Q: The target is the [ribosomal protein bS18]-alanine N-acetyltransferase from Actinomycetota, with this sequence: MKLNLVEFSWWHVAKAHEIDKTAFNATAWTLPTFWSELTQRNRYYLALVDEKKEIVGFGGVAFNGVDADIQTMVIKPEYQKKGYGKKLLDALLEKIKENKVNRVFLEVVADNKPAISLYLSRKFEQIAKRTNYYPNGTDAVIMQLDLRTK

The starting binder is a 68-residue minibinder: PLRFPEKFTIEEGLSIAGEYYQRLLKGEAKIEDPEGIRARRFARRLYRRLRKRMPRIAENFYDTLLKR

Where do they meet?

A: The target presents a largely hydrophobic, helical patch of Trp10, Trp11, Val13, Ala14, Leu31, Trp35, Leu38 and Thr39, bordered by loops carrying Gln40, Arg41, Lys52, Lys53 and Glu54. The binder faces it mainly with helices 1 and 3. All structures and outcomes here are computed predictions, with no binding measured. Each variant is compared with the reference, the best design so far.

Q: What does Y21W do?

A: It ranks about the same. Tyrosine and tryptophan at this helix 1 position both rest against the target's Trp11. Binder Asn60 and Thr64 add contacts with the target's Trp10, but the starting design remains the reference.

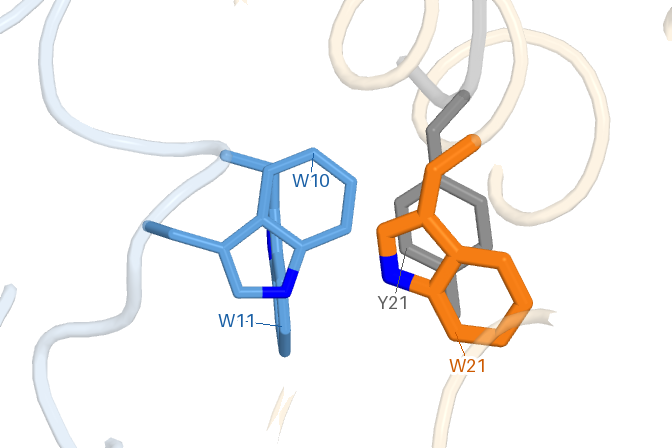
Y21W beside the target's Trp10 and Trp11, with the old side chain gray, the new one orange and target residues blue. Dashes in these pictures mark polar contacts in a single prediction; the text follows the consensus of the predictions, so the two can differ.

Q: How does N60S fare?

A: It ranks better and becomes the reference. Asn60, in binder helix 3, lies against the target's Trp10, whereas serine only grazes Trp10 and Trp11. The contacts do not explain the gain, though a smaller polar group may be easier to accommodate beside these rings.

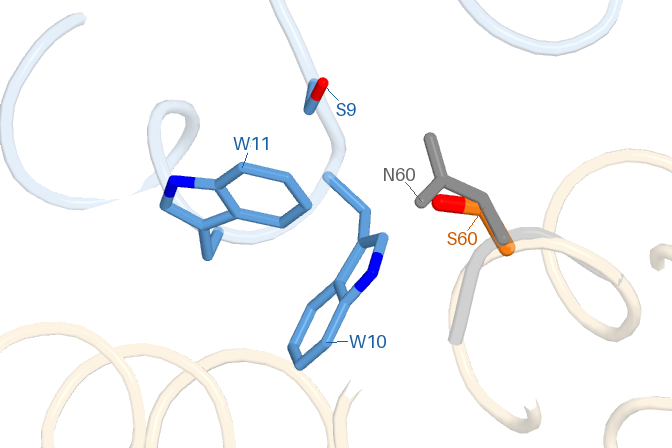
N60S near the target's Ser9, Trp10 and Trp11.

Q: What about L25A/I57A?

A: The pair is predicted to weaken binding greatly, and the binder has no reliable placement. In the reference, its Leu25 touches the target's Trp11 and Lys53, while its Ile57 sits among Trp10, Trp35, Leu38 and Thr39. Alanines probably leave hydrophobic space unfilled, but the two effects cannot be separated.

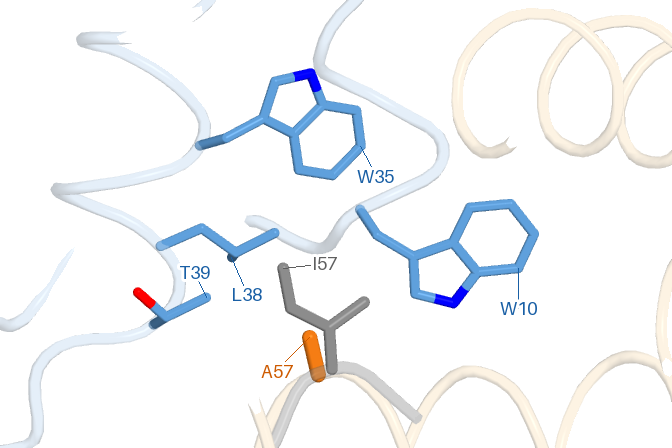
I57A with the target's Trp10, Trp35, Leu38 and Thr39.

Q: What happens with L14F?

A: It ranks far worse. Leu14, in binder helix 1, nestles against the target's Trp10 and Trp35, and with phenylalanine the model cannot settle on a complex. The larger, rigid ring is also hydrophobic, so shape is the likely problem.

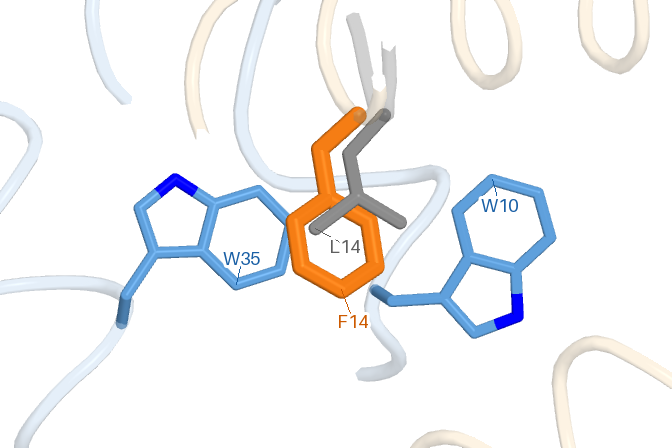
L14F beside the target's Trp10 and Trp35.

Q: How does F61G/T64V compare?

A: This variant is predicted to bind much more weakly, with no dependable binding geometry. In helix 3 of the reference, Phe61 meets the target's Trp10 and Thr64 meets Trp11. Glycine removes a ring and tends to destabilize helices, while valine removes a hydroxyl. Either could contribute.

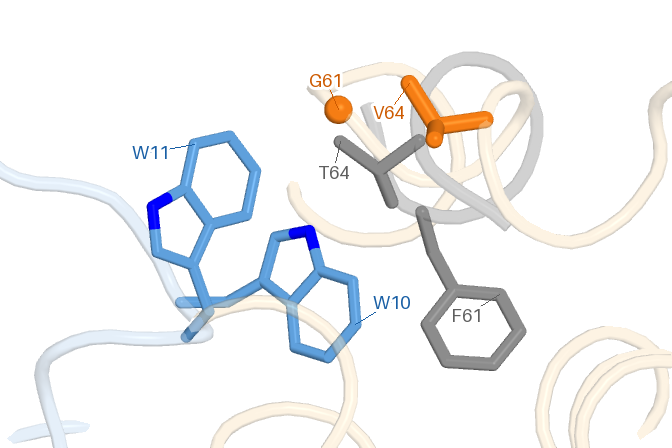
F61G/T64V with the target's Trp10 and Trp11.

Q: What comes of S15F/Y21W?

A: It is predicted to strengthen binding, and both substitutions enter the reference. Binder Ser15 hardly reaches the target's Ala14, but phenylalanine covers Ala14, Leu31 and Trp35. Binder Trp21 keeps the contact with Trp11. The binder's Glu11 also gains contact with Leu31 and a hydrogen bond to Trp35, and its Met54 reaches Trp35. Since Y21W alone makes little difference in the starting design, Phe15 probably supplies the gain by burying more hydrophobic surface.

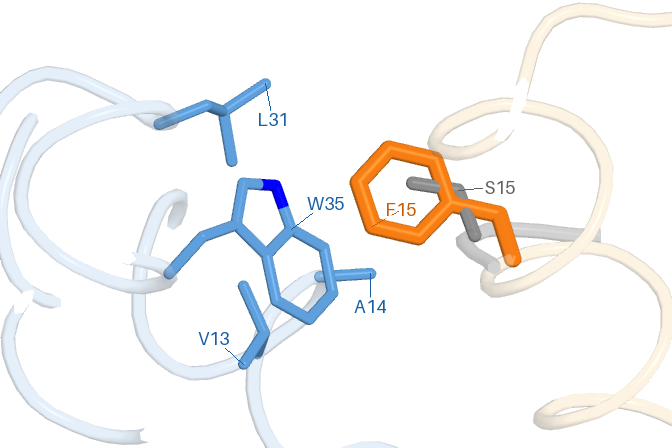
S15F with the target's Val13, Ala14, Leu31 and Trp35.

Q: What is the effect of T64M?

A: It ranks far worse, leaving the binder's position uncertain. Binder Thr64 lies against the target's Trp11, and the longer methionine may not fit in a space suited to a compact side chain.

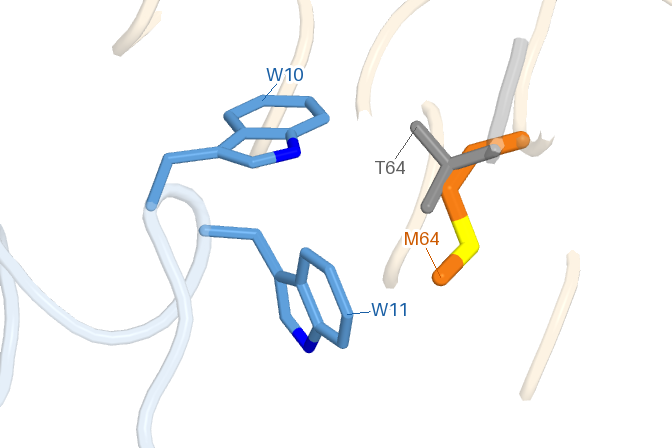
T64M near the target's Trp10 and Trp11.

Q: How does L14F/L65F do?

A: Predicted binding is much weaker, and no clear arrangement emerges. Both binder leucines touch the target's Trp10, with Leu14 also meeting Trp35. L14F is already damaging alone, so this says little about phenylalanine at position 65.

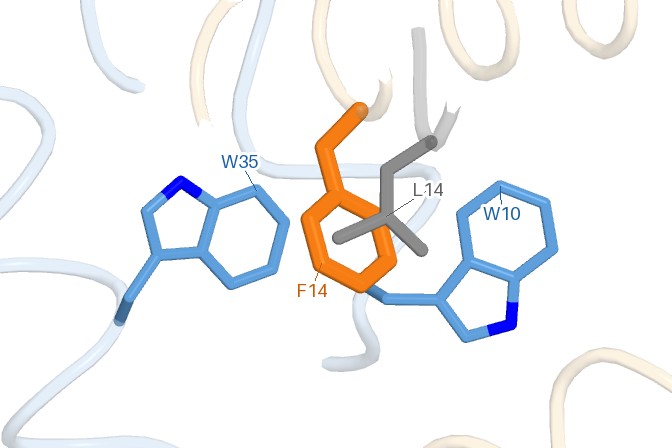
L14F against the target's Trp10 and Trp35.

Q: What about G18N/R56S?

A: The variant ranks far worse and has no trustworthy docked position. Binder Gly18, in helix 1, just brushes the target's Trp10 and Trp11, so asparagine may crowd them. Binder Arg56, in helix 3, hydrogen-bonds to the backbone of the target's Thr39 and touches Thr39 and Arg41. Serine would relieve the like-charge approach to Arg41 but probably loses those contacts. Either substitution could be responsible.

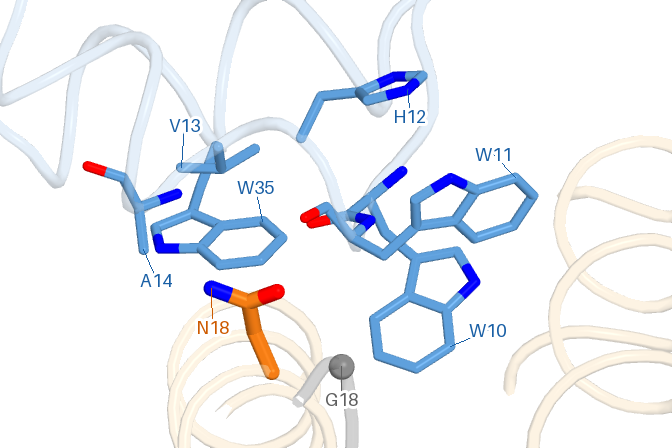
G18N among the target's Trp10, Trp11, His12, Val13, Ala14 and Trp35.

Q: What does L25D do?

A: It is predicted to weaken binding. In this reference, binder Leu25 only skims the target's Trp11 and Lys53. Aspartate forms a salt bridge and a backbone hydrogen bond with Lys53, and binder Gln22 and Met54 gain contacts too, so the contacts alone do not explain the loss. An exposed salt bridge may not repay the cost of stripping water from its charges, and aspartate suits helices less well than leucine.

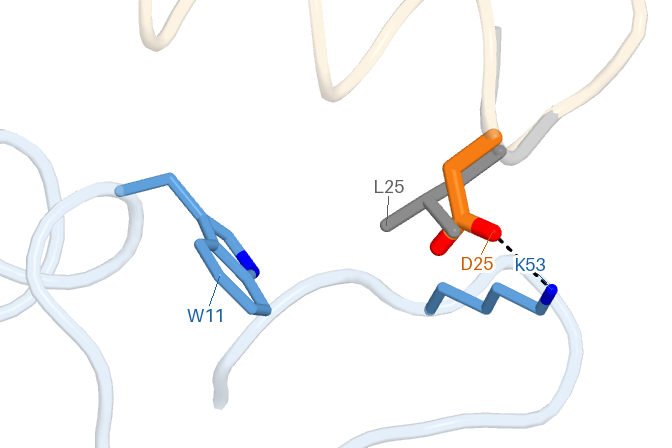
L25D with the target's Trp11 and Lys53.

Q: How does W21Y/I57L fare?

A: It ranks far worse, without a credible model of the complex. In the reference, binder Trp21 contacts the target's Trp11, and binder Ile57 contacts Trp10, Trp35 and Leu38. Tyr21 is tolerated in earlier designs, which casts suspicion on leucine's different branching, but the pair does not isolate it.

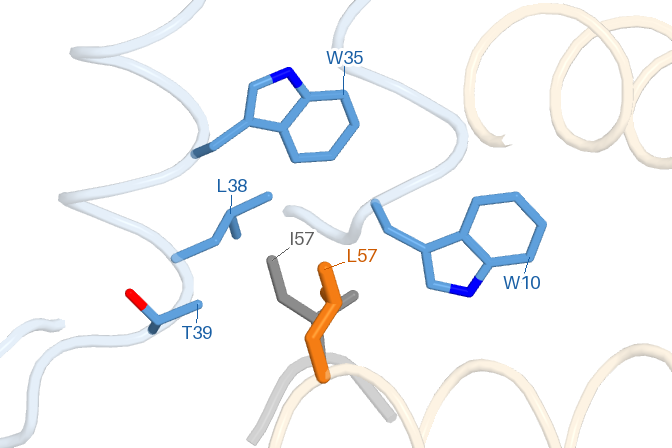
I57L with the target's Trp10, Trp35, Leu38 and Thr39.

Q: What happens with L14Q/M54L?

A: Binding is predicted to be far weaker, and the binder's orientation is unresolved. Glutamine would put a polar amide where binder Leu14 meets the target's Trp10 and Trp35, a plausible cost. The binder's loop residue Met54 also touches Trp35, however, and its replacement may matter too.

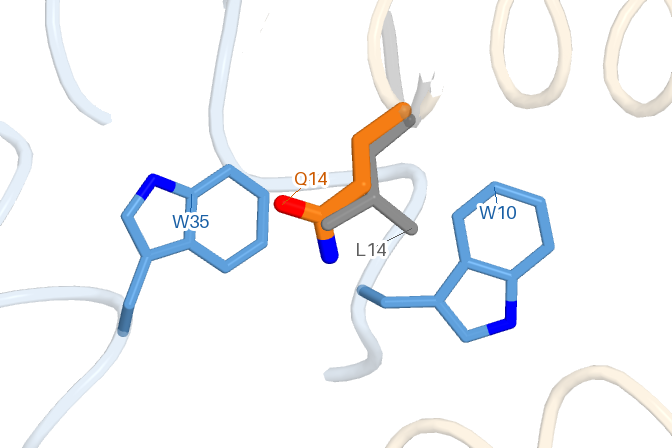
L14Q near the target's Trp10 and Trp35, with the variant laid onto the earlier design's pose.

Q: How does I57L/L65M compare?

A: It ranks worse. Binder Leu57 still meets the target's Trp10, Trp35 and Leu38, Met65 still meets Trp10, and binder Thr64 gains a hydrogen bond to Trp10. The contacts do not account for the drop, which may reflect a subtly poorer fit at either position. They do show that Leu57 can occur in a docked binder.

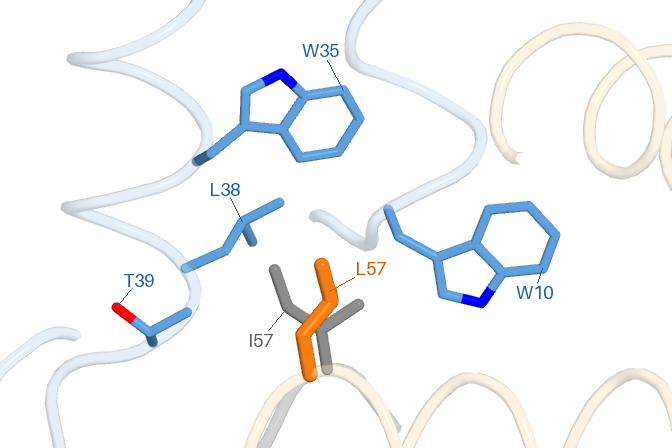
I57L among the target's Trp10, Trp35, Leu38 and Thr39.

Q: What is the effect of K26S?

A: The variant is predicted to bind much more tightly and becomes the reference. Lys26, in binder helix 1, makes a salt bridge with the target's Glu54, while serine gives this up and touches Lys52. Binder Gln22 loses contact with Trp11 but gains a hydrogen bond to the Lys52 backbone, and binder Leu25 settles against Lys53. Removing a long, positive side chain may let the helix sit better against this lysine-bearing loop.

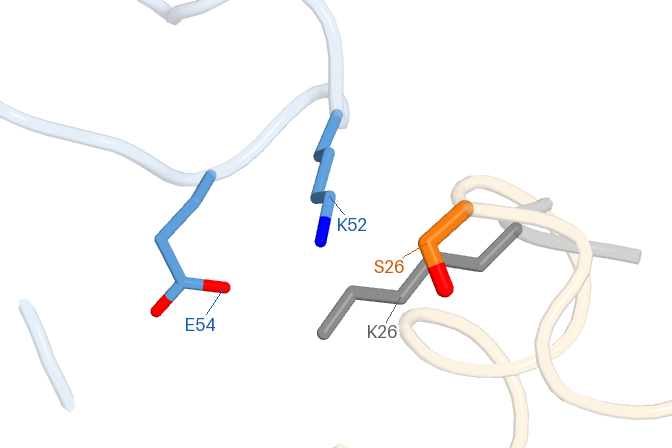
K26S with the target's Lys52 and Glu54.

Q: What comes of E11Y/L14D?

A: It ranks far worse, and the prediction offers no firm placement. Binder Glu11 touches the target's Leu31 and hydrogen-bonds to Trp35, an arrangement tyrosine may disrupt. Aspartate at binder position 14 would bury a charge against Trp10 and Trp35. That is likely costly, though neither substitution is tested alone.

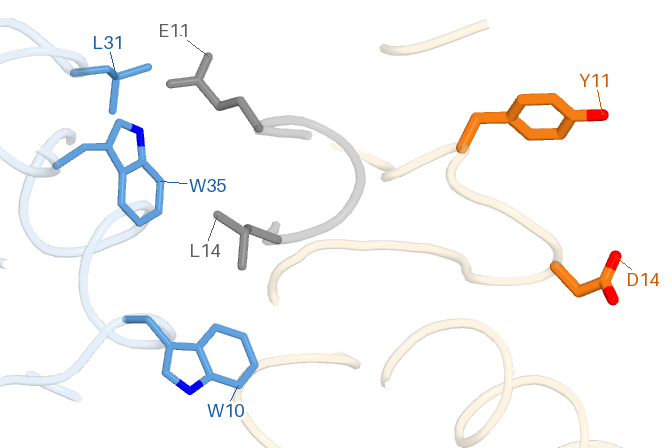
E11Y/L14D near the target's Trp10, Leu31 and Trp35, with the variant laid onto the earlier design's pose.

Q: What about Q22E?

A: It is predicted to weaken binding sharply. Binder Gln22, in helix 1, hydrogen-bonds to the backbone of the target's Lys52 and Lys53 and rests against Glu54. Glutamate instead forms a salt bridge with the target's Lys15, while binder Leu25 and Arg56 lose contact with Trp11 and Thr39, respectively. Glutamate lacks the amide's hydrogen-bond donor and may be repelled by Glu54, which could explain why it leaves the loop.

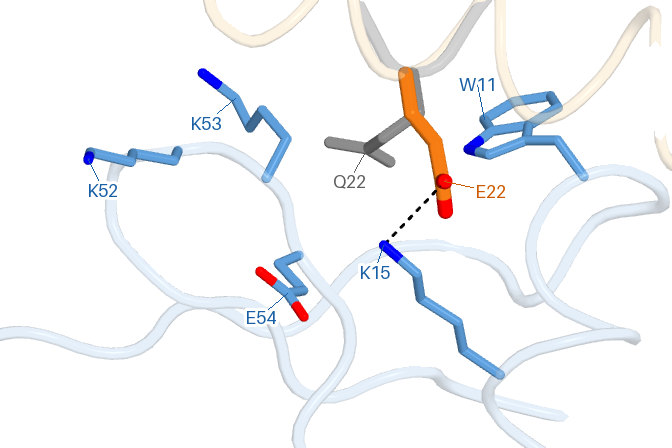
Q22E with the target's Trp11, Lys15, Lys52, Lys53 and Glu54.

Q: How does G18W do?

A: It ranks far worse, with no convincing bound arrangement. Binder Gly18 lies close to the target's Trp10 and Trp11 while making only slight contact. Its lack of a side chain probably lets helix 1 approach the rings, and tryptophan would obstruct that.

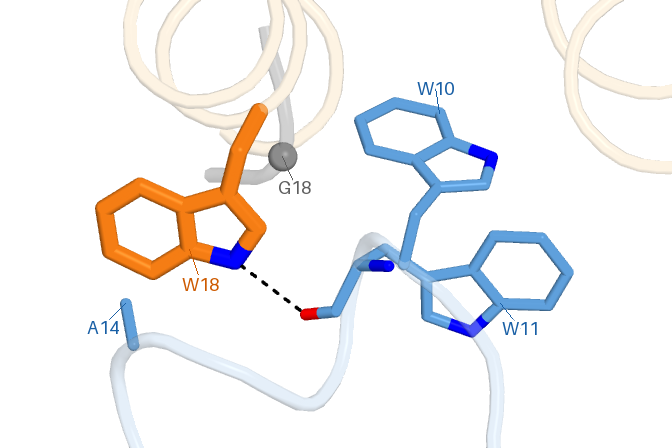
G18W beside the target's Trp10, Trp11 and Ala14.

Q: Which design is best overall?

A: The one carrying S15F/Y21W/K26S/N60S ranks far better than the start and has a confidently predicted interface. Its sequence is: PLRFPEKFTIEEGLFIAGEYWQRLLSGEAKIEDPEGIRARRFARRLYRRLRKRMPRIAESFYDTLLKR

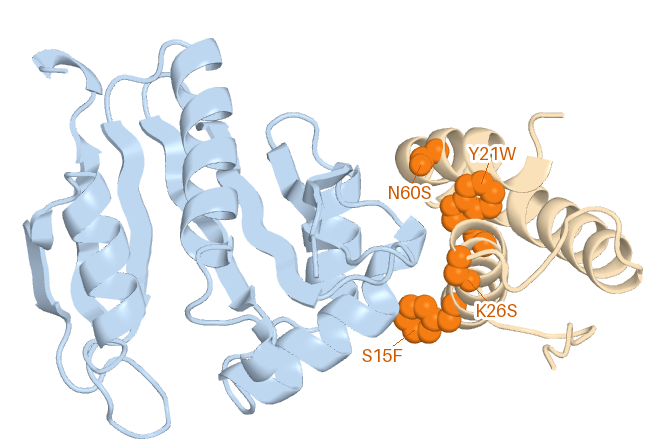
The final complex, with the target pale blue, the binder pale orange and side chains that differ from the start as orange spheres.

Q: What does this target want from a binder?

A: The predictions favor closely fitted hydrophobic side chains around the target's Trp10, Trp11 and Trp35. On the binder, that means leucine at 14, phenylalanine at 15 reaching toward the target's Leu31, and an aromatic ring at 21. Binder Ile57, Phe61 and Leu65 complete this core, although they are only changed in pairs. Small residues are favored nearby, with glycine at binder position 18, serine at 60 and threonine at 64.

At the edges, the predictions favor binder Gln22 bonding to the backbone of the target's Lys52 and Lys53, supported by Leu25 and a short, neutral Ser26. The best design also keeps hydrogen bonds from binder Glu11 to the target's Trp35 and from binder Arg56 to Thr39.

The changes to avoid are extra bulk at binder positions 14, 18 and 64, acidic residues at 22 and 25, and probably polar groups at 14. Salt bridges are a poor guide here, since the variants that gain one at 22 or 25 rank worse, while the one that gives it up at 26 ranks far better.